# Substitutions in a nanobody directed at a YdhG-like domain

The target was a YdhG-like domain-containing protein from Winkia.

Target sequence: MADISIFKDFIASVSEGEARDSYAGLLEWVATKFPELEPVIKWNKPMFLLDGTFIFGLYAATKHMSVAVEKNIFEQFLPKIEQAGYTHGKKLFRIRYDQETNYDLLEEILRAQIEDKRGLDRFWK

Starting nanobody, numbered sequentially along the chain: QVQLQESGGGLVQPGGSLRLSCAASGFTSLSLGMSWVRQAPGEGREWVSTILAGLGLIYYADSVEGRFTIARDNVKNTLYLLMDSLKSDDTAVYYCARLAVSPGRFSRYYWGQGTQVTVSS

A model of the two together, with the target as the first chain:
Amino acid sequence: MADISIFKDFIASVSEGEARDSYAGLLEWVATKFPELEPVIKWNKPMFLLDGTFIFGLYAATKHMSVAVEKNIFEQFLPKIEQAGYTHGKKLFRIRYDQETNYDLLEEILRAQIEDKRGLDRFWK
Amino acid sequence: QVQLQESGGGLVQPGGSLRLSCAASGFTSLSLGMSWVRQAPGEGREWVSTILAGLGLIYYADSVEGRFTIARDNVKNTLYLLMDSLKSDDTAVYYCARLAVSPGRFSRYYWGQGTQVTVSS
């Protein structure tokens, strides 16, 4: 089981209560569900890697958390991201802390990222 | 059918101690945050403490750190709040809260009914 205690200060920076629980819960869910991923801090941001390659980032803001994946996977899932009611930028989407987190969608995205990155040796695709 | 039920509240003198319990049923095995939140008469809800069940990370509000201890019994699926050195400012209804998720489902934040803690001389 991957150890997310390295994210302790990032979790503490989120407002206590539902917001912090949502952010921490998603980080812990990734670590539990995908034990092959390594939690790391890169560019002062929480990330999960597969064999040194980028899989998933989760960046806290005041009212939402931003999900970061590779652009090709983001674009593949964009219709489902919009159907889930999440706003987005060019390659990140946002889950407000007062929204329900769609764990089915996140699982699909993470599995697609892992399969797309399997066997690669560069951080970015 | 997630259910949360608090118990263990009561009337205590300043400096006293109480142990609150929150029995939980219907939750998945996925590791999520479990919290105590309190609400004094005429005030908004104030977060007290959180425990992340999987890795055991624990957070306290500044107002209770050093006096309160949050704990979980995974066998009984029960969350505890051990309150020591109680002050009149701790008088409130104490709620347990839990973010619950199962594979293939949305997250949802569940609340118990609350238990009254009164600290008076």

All structures and changes in binding described here came from computation, not experiment.

## 1. G33D, L57R, Y59H and S107F

The first trial combined G33D, L57R, Y59H and S107F, and predicted binding was reduced. In the starting nanobody, CDR2 residues Leu57 and Tyr59 lay along the target helix spanning Ser5 to Ala12, while Ser107 in CDR3 hydrogen-bonded to the backbone of target Thr101. The variant could not be placed reliably, although its new CDR1 aspartate may have repelled nearby target Asp21. The starting design remained the parent.

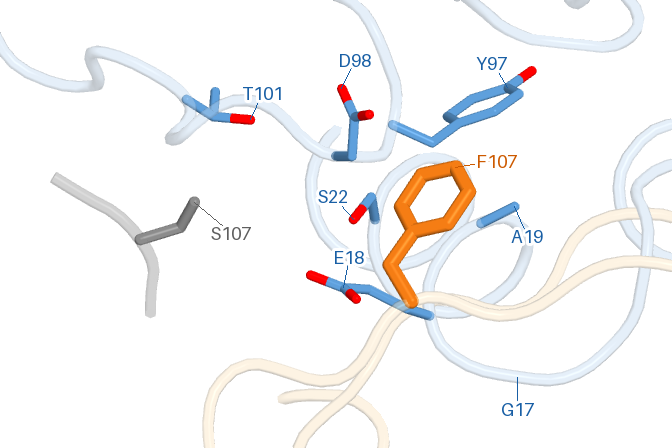
S107F laid onto the parent's pose, with the old side chain gray, the new one orange and target residues, including Glu18 and Thr101, blue. Here and below, any dashes link polar atoms that lie close in one sampled model; the description keeps to bonds found in a majority of the models.

## 2. T50K, V101Y, R105Y and F106Y

With T50K in CDR2 and V101Y, R105Y and F106Y in CDR3, the modelled interaction became weaker. The parent's Val101 rested against target Tyr103, and its Phe106 against target Glu100 and Asn102. The tyrosines may have fitted this loop poorly, but no dependable pose emerged to show it. The parent was kept.

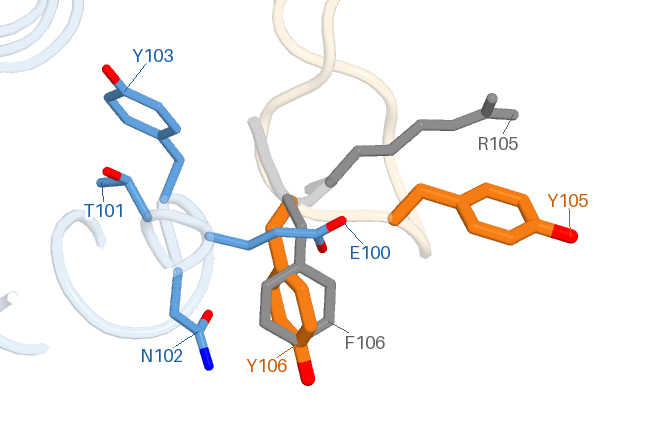
F106Y and R105Y beside target residues Glu100 to Tyr103.

## 3. L55S, R105G, F106R and S107E

Combining L55S in CDR2 with R105G, F106R and S107E in CDR3 reduced predicted binding. The parent's Leu55 had touched target Asp3 and Ile4, and its Phe106 and Ser107 had engaged the loop around target Thr101. Glutamate may have been unwelcome beside that acidic loop, but the variant's placement was uncertain and no single substitution could be blamed. The set was dropped.

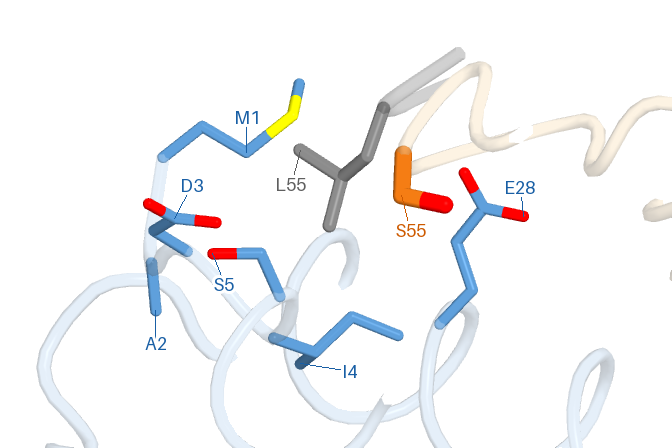
L55S superimposed on the parent's pose, near target Asp3, Ile4 and Glu28.

## 4. S35T

S35T in CDR1 left predicted binding essentially unchanged. Serine and threonine both carry a hydroxyl, and each hydrogen-bonded to target Asp21. The added methyl group seemed to be tolerated without contributing, and the nanobody retained Ser35.

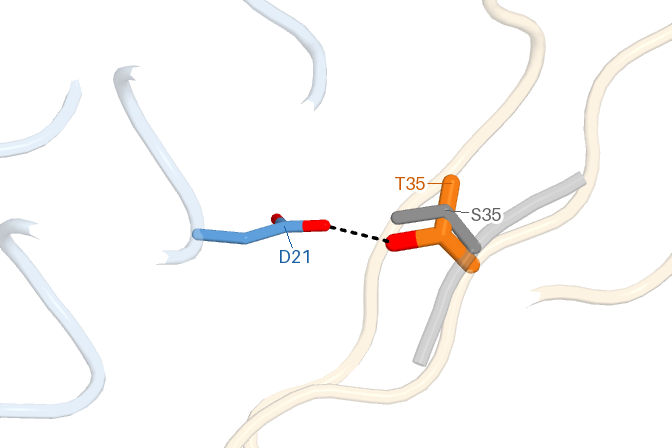
S35T next to target Asp21.

## 5. L55S

L55S on its own greatly improved predicted binding. Leucine had leaned on target Asp3 and Ile4 and bonded to target Glu28 only through its backbone. Serine preserved that bond and added one from its side chain, suggesting that a small hydrogen-bond donor suited the carboxylate better than a hydrophobic group did.

The gain came even though the nanobody's Ser107 lost its bonds to target Thr101 and its Arg108 lost a salt bridge to target Glu100. This variant became the parent.

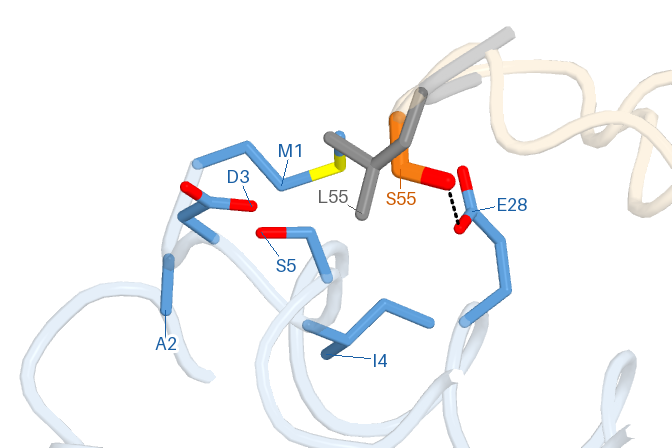
L55S with target Glu28 and residues Met1 to Ser5.

## 6. L57K

The variant carrying L57K in CDR2 was expected to be a much weaker binder. The parent's Leu57 nestled against target Ile4, Ser5 and Lys8. Lysine plausibly gave up that nonpolar fit and brought a like charge near target Lys8, though the model offered no trustworthy arrangement for it. Leucine stayed.

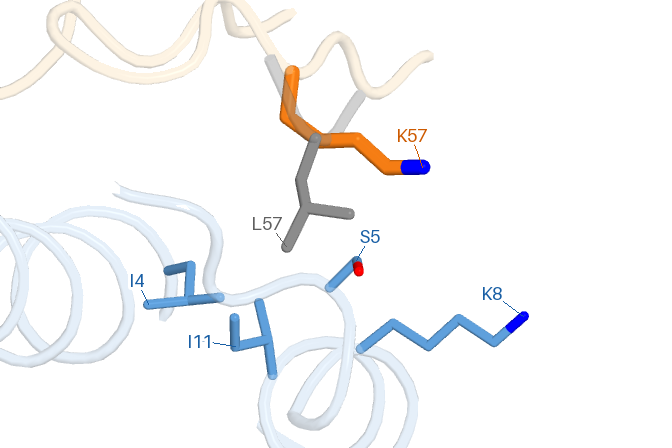
L57K among target Ile4, Ser5, Lys8 and Ile11.

## 7. R105L

After R105L in CDR3, the modelled interface deteriorated. Both residues made a main-chain hydrogen bond with target Tyr103 and lay against target Asp104, so the contacts did not explain the difference. Removing a positive charge near an acidic loop may have mattered. The substitution was not retained.

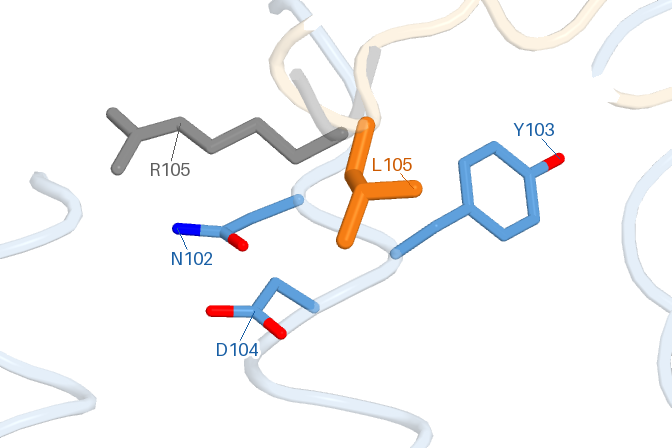
R105L alongside target Asn102, Tyr103 and Asp104.

## 8. S107Y

S107Y in CDR3 strengthened the modelled interaction. Serine had touched target Tyr103, whereas tyrosine found no consistent partner, leaving the gain without a local explanation. Elsewhere, the backbone of framework Asp62 acquired a hydrogen bond to target Glu16, perhaps reflecting a shift in how the nanobody sat. The new parent carried L55S and S107Y.

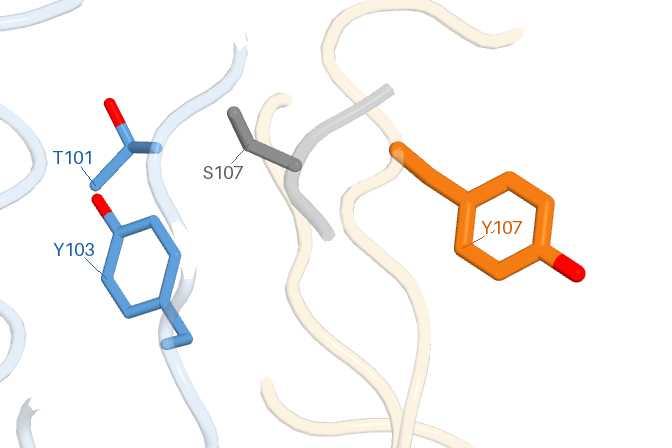
S107Y with target Thr101 and Tyr103.

## 9. G54T, S55N, G104I and F106Y

Together, G54T, S55N, G104I and F106Y sharply reduced predicted binding. The nanobody gained hydrogen bonds to target Glu28 from Thr54 and the backbones of Gly33 and Ala53. Its Tyr106 met target Asn102, while its Ile104 made no lasting contact.

Asparagine at nanobody position 55, however, lost serine's bonds to target Glu28. That loss was a plausible cause, given trial 5, but was not isolated here. The parent stood.

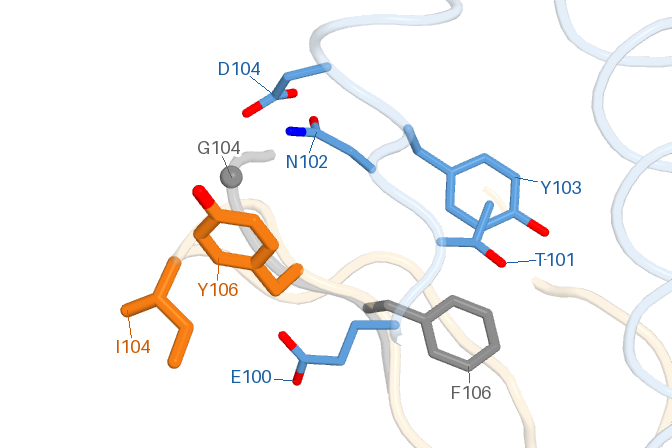
F106Y and G104I near target residues Glu100 to Asp104.

## 10. F106R

With F106R alone, the modelled interaction became much weaker. Phenylalanine had only grazed target Glu100, Thr101 and Tyr103; arginine lay against Glu100 but formed no salt bridge. An unpaired charge next to the nanobody's own Arg105 may have been costly, although the contacts hardly accounted for so large a drop. The parent kept Phe106.

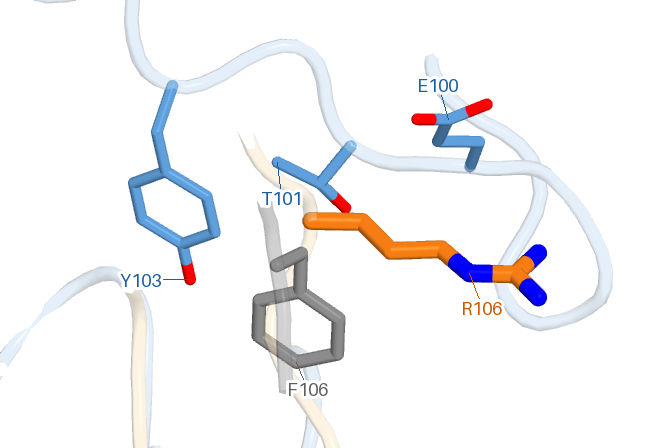
F106R beside target Glu100, Thr101 and Tyr103.

## 11. S55I, Y59R, P103F and G104N

S55I and Y59R in CDR2, joined by P103F and G104N in CDR3, caused a large fall in predicted binding. The set removed the hydroxyl that bonded to target Glu28 and put a positive charge where tyrosine had met target Ile11 and Arg20. Either could have hurt, while the replaced CDR3 residues had merely brushed target Asp104. No reliable complex was obtained to test these ideas, and the variant was set aside.

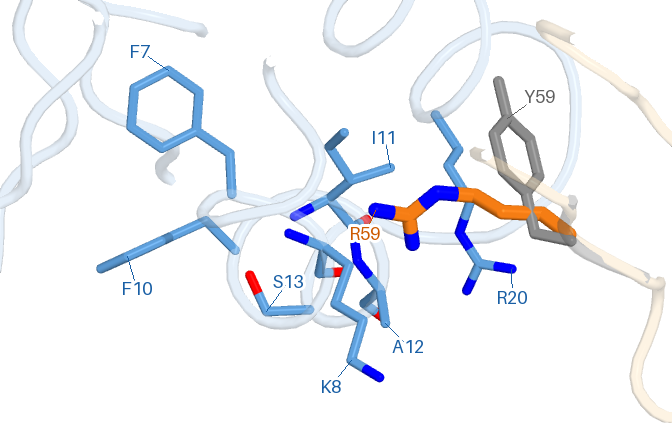
Y59R overlaid on the parent's pose, near target Lys8, Ile11, Ala12 and Arg20.

## 12. L99F, R105G, F106R and Y107S

The CDR3 substitutions L99F, R105G, F106R and Y107S improved predicted binding. Nanobody positions 105 to 107, previously almost detached, now followed the target loop. Gly105 made main-chain hydrogen bonds with target Tyr103 and Asp104. Arg106 formed salt bridges with target Glu100 and Asp104 and a hydrogen bond to target Asn102, and the restored Ser107 bonded to the backbone of target Thr101. The nanobody's Phe99, like leucine before it, rested on target Asp21.

The contrast with trial 10 suggested that arginine depended on its neighbours, with flexible glycine perhaps letting it reach the carboxylates. The trial 3 variant had differed from this one only in having Leu99 and Glu107, so the glycine and arginine pair was not sufficient either. The whole set passed into the new parent.

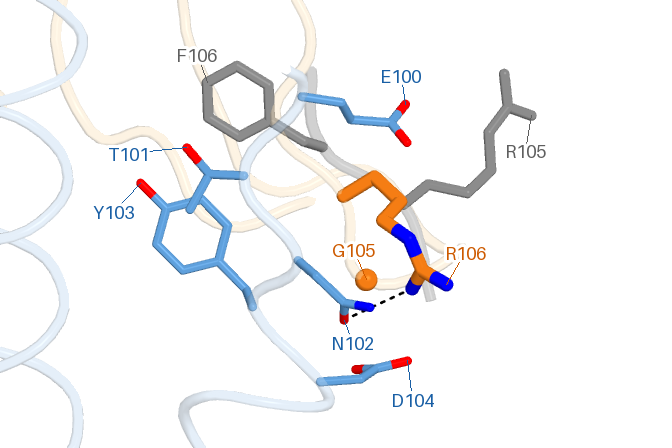
F106R and R105G with the target loop from Glu100 to Asp104.

## 13. L30H, G54L, G104K and R106N

When L30H, G54L, G104K and R106N were introduced, the modelled interface deteriorated. The nanobody's Asn106 hydrogen-bonded to target Glu100 but, being neutral, could not replace arginine's salt bridges. Its His30 lost leucine's contact with target Thr32, its Tyr59 released target Lys8, and its Lys104 scarcely reached target Asp104. New packing by Leu54 against target Met1, Glu28 and Thr32 apparently did not compensate, and the parent was retained.

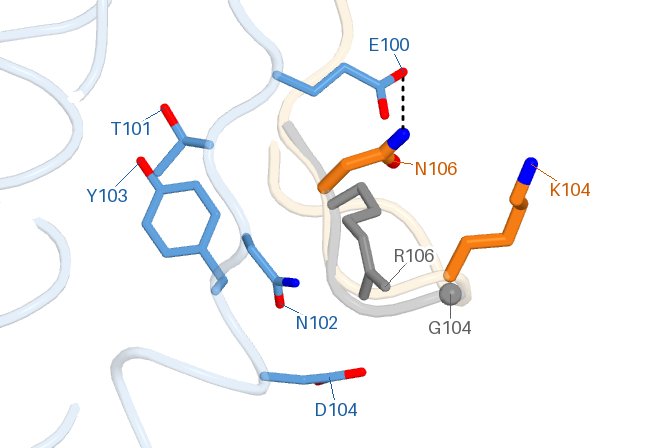
R106N and G104K near target Glu100, Asn102 and Asp104.

## 14. Y59L

Y59L in CDR2 made no appreciable difference to predicted binding. Leucine still covered target Lys8, Ile11 and Ala12, but lacked tyrosine's hydrogen bond to the Lys8 backbone and its contact with target Arg20, which framework Trp47 now touched. Nonpolar coverage of this helix therefore seemed more important than the hydroxyl. Tyrosine was kept.

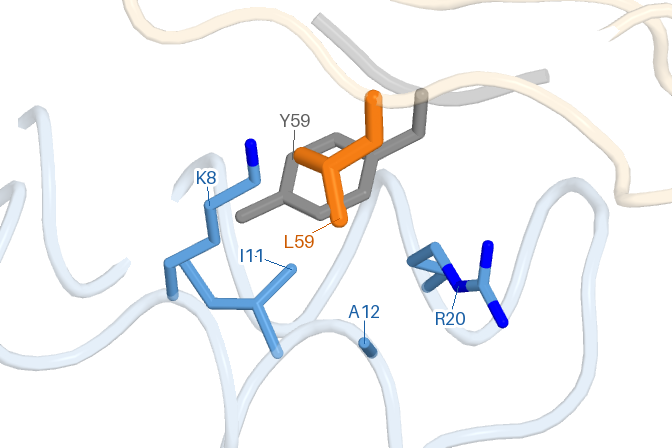
L59 of the Y59L variant with target Lys8, Ile11, Ala12 and Arg20.

## 15. S55I

S55I was expected to give a weaker binder. Isoleucine touched target Ser5 but lost both the backbone and side-chain bonds that serine had made to target Glu28. As with leucine, hydrophobic bulk appeared a poor exchange for a hydroxyl here, and serine remained.

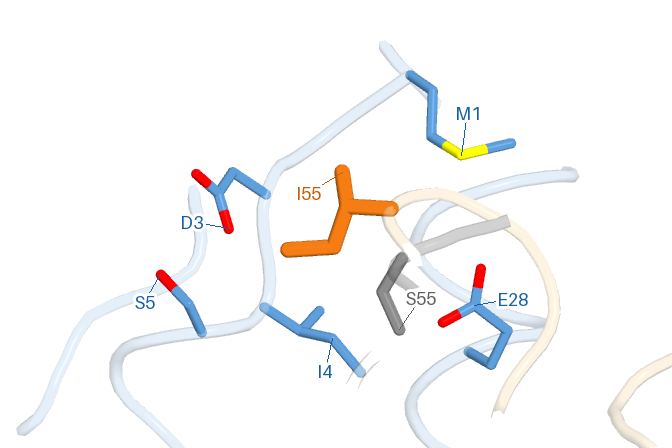
S55I near target Ile4, Ser5 and Glu28.

## 16. F99L, V101L, S107N and Y109H

F99L, V101L, S107N and Y109H, all in CDR3, weakened the modelled interaction. The leucines kept their predecessors' partners, but the nanobody's Asn107 lost the main-chain pairing with target Thr101, and its Gly105 and Arg106 lost their bonds to target Asp104. Target Asp21 was also deprived of hydrogen bonds from nanobody positions 35 and 109. Any of these losses could have contributed, and the parent was unchanged.

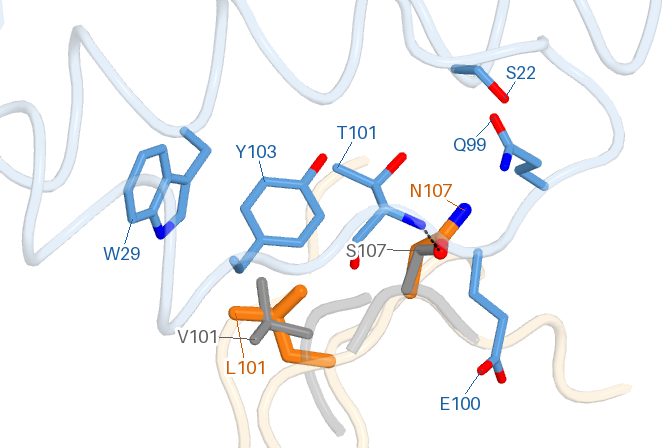
S107N and V101L with target Trp29, Thr101 and Tyr103.

## The resulting design and the target's preferences

The best design was that of trial 12, which differed from the start by L55S, L99F, R105G and F106R. It was expected to be a much stronger binder than the start, and its interface was modelled with confidence.

Final sequence: QVQLQESGGGLVQPGGSLRLSCAASGFTSLSLGMSWVRQAPGEGREWVSTILAGSGLIYYADSVEGRFTIARDNVKNTLYLLMDSLKSDDTAVYYCARFAVSPGGRSRYYWGQGTQVTVSS

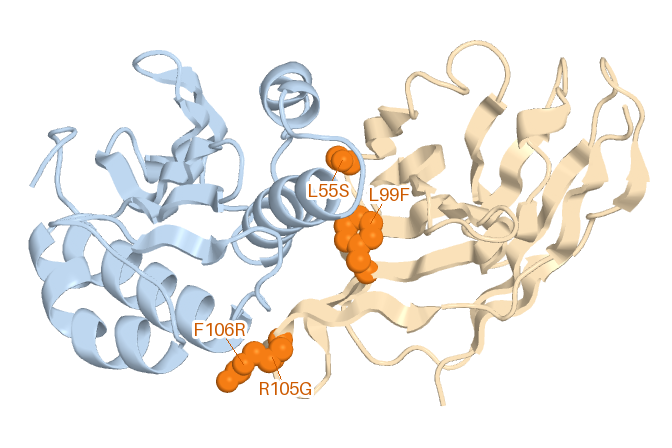
The final complex, with the target pale blue, the nanobody pale orange and side chains that differ from the start as orange spheres.

The predictions favored hydrogen-bond donors facing the target's acidic helical residues. The clearest case was a small hydroxyl side chain at nanobody position 55, directed at target Glu28. The nanobody's Ser35, Thr50 and Tyr109 similarly served target Asp21, with threonine tolerated at 35. Along the target's Ile4 to Ala12 stretch, the models favored nonpolar packing from leucine at nanobody position 57 and tyrosine or leucine at 59. Against the target's Glu100 to Asp104 loop, they favored Gly105, Arg106 and Ser107 as a group, accompanied by Phe99, combining backbone pairing with salt bridges.

The predictions disfavored leucine or isoleucine at nanobody position 55, lysine at 57, leucine in place of arginine at 105, and arginine at 106 without the accompanying CDR3 changes.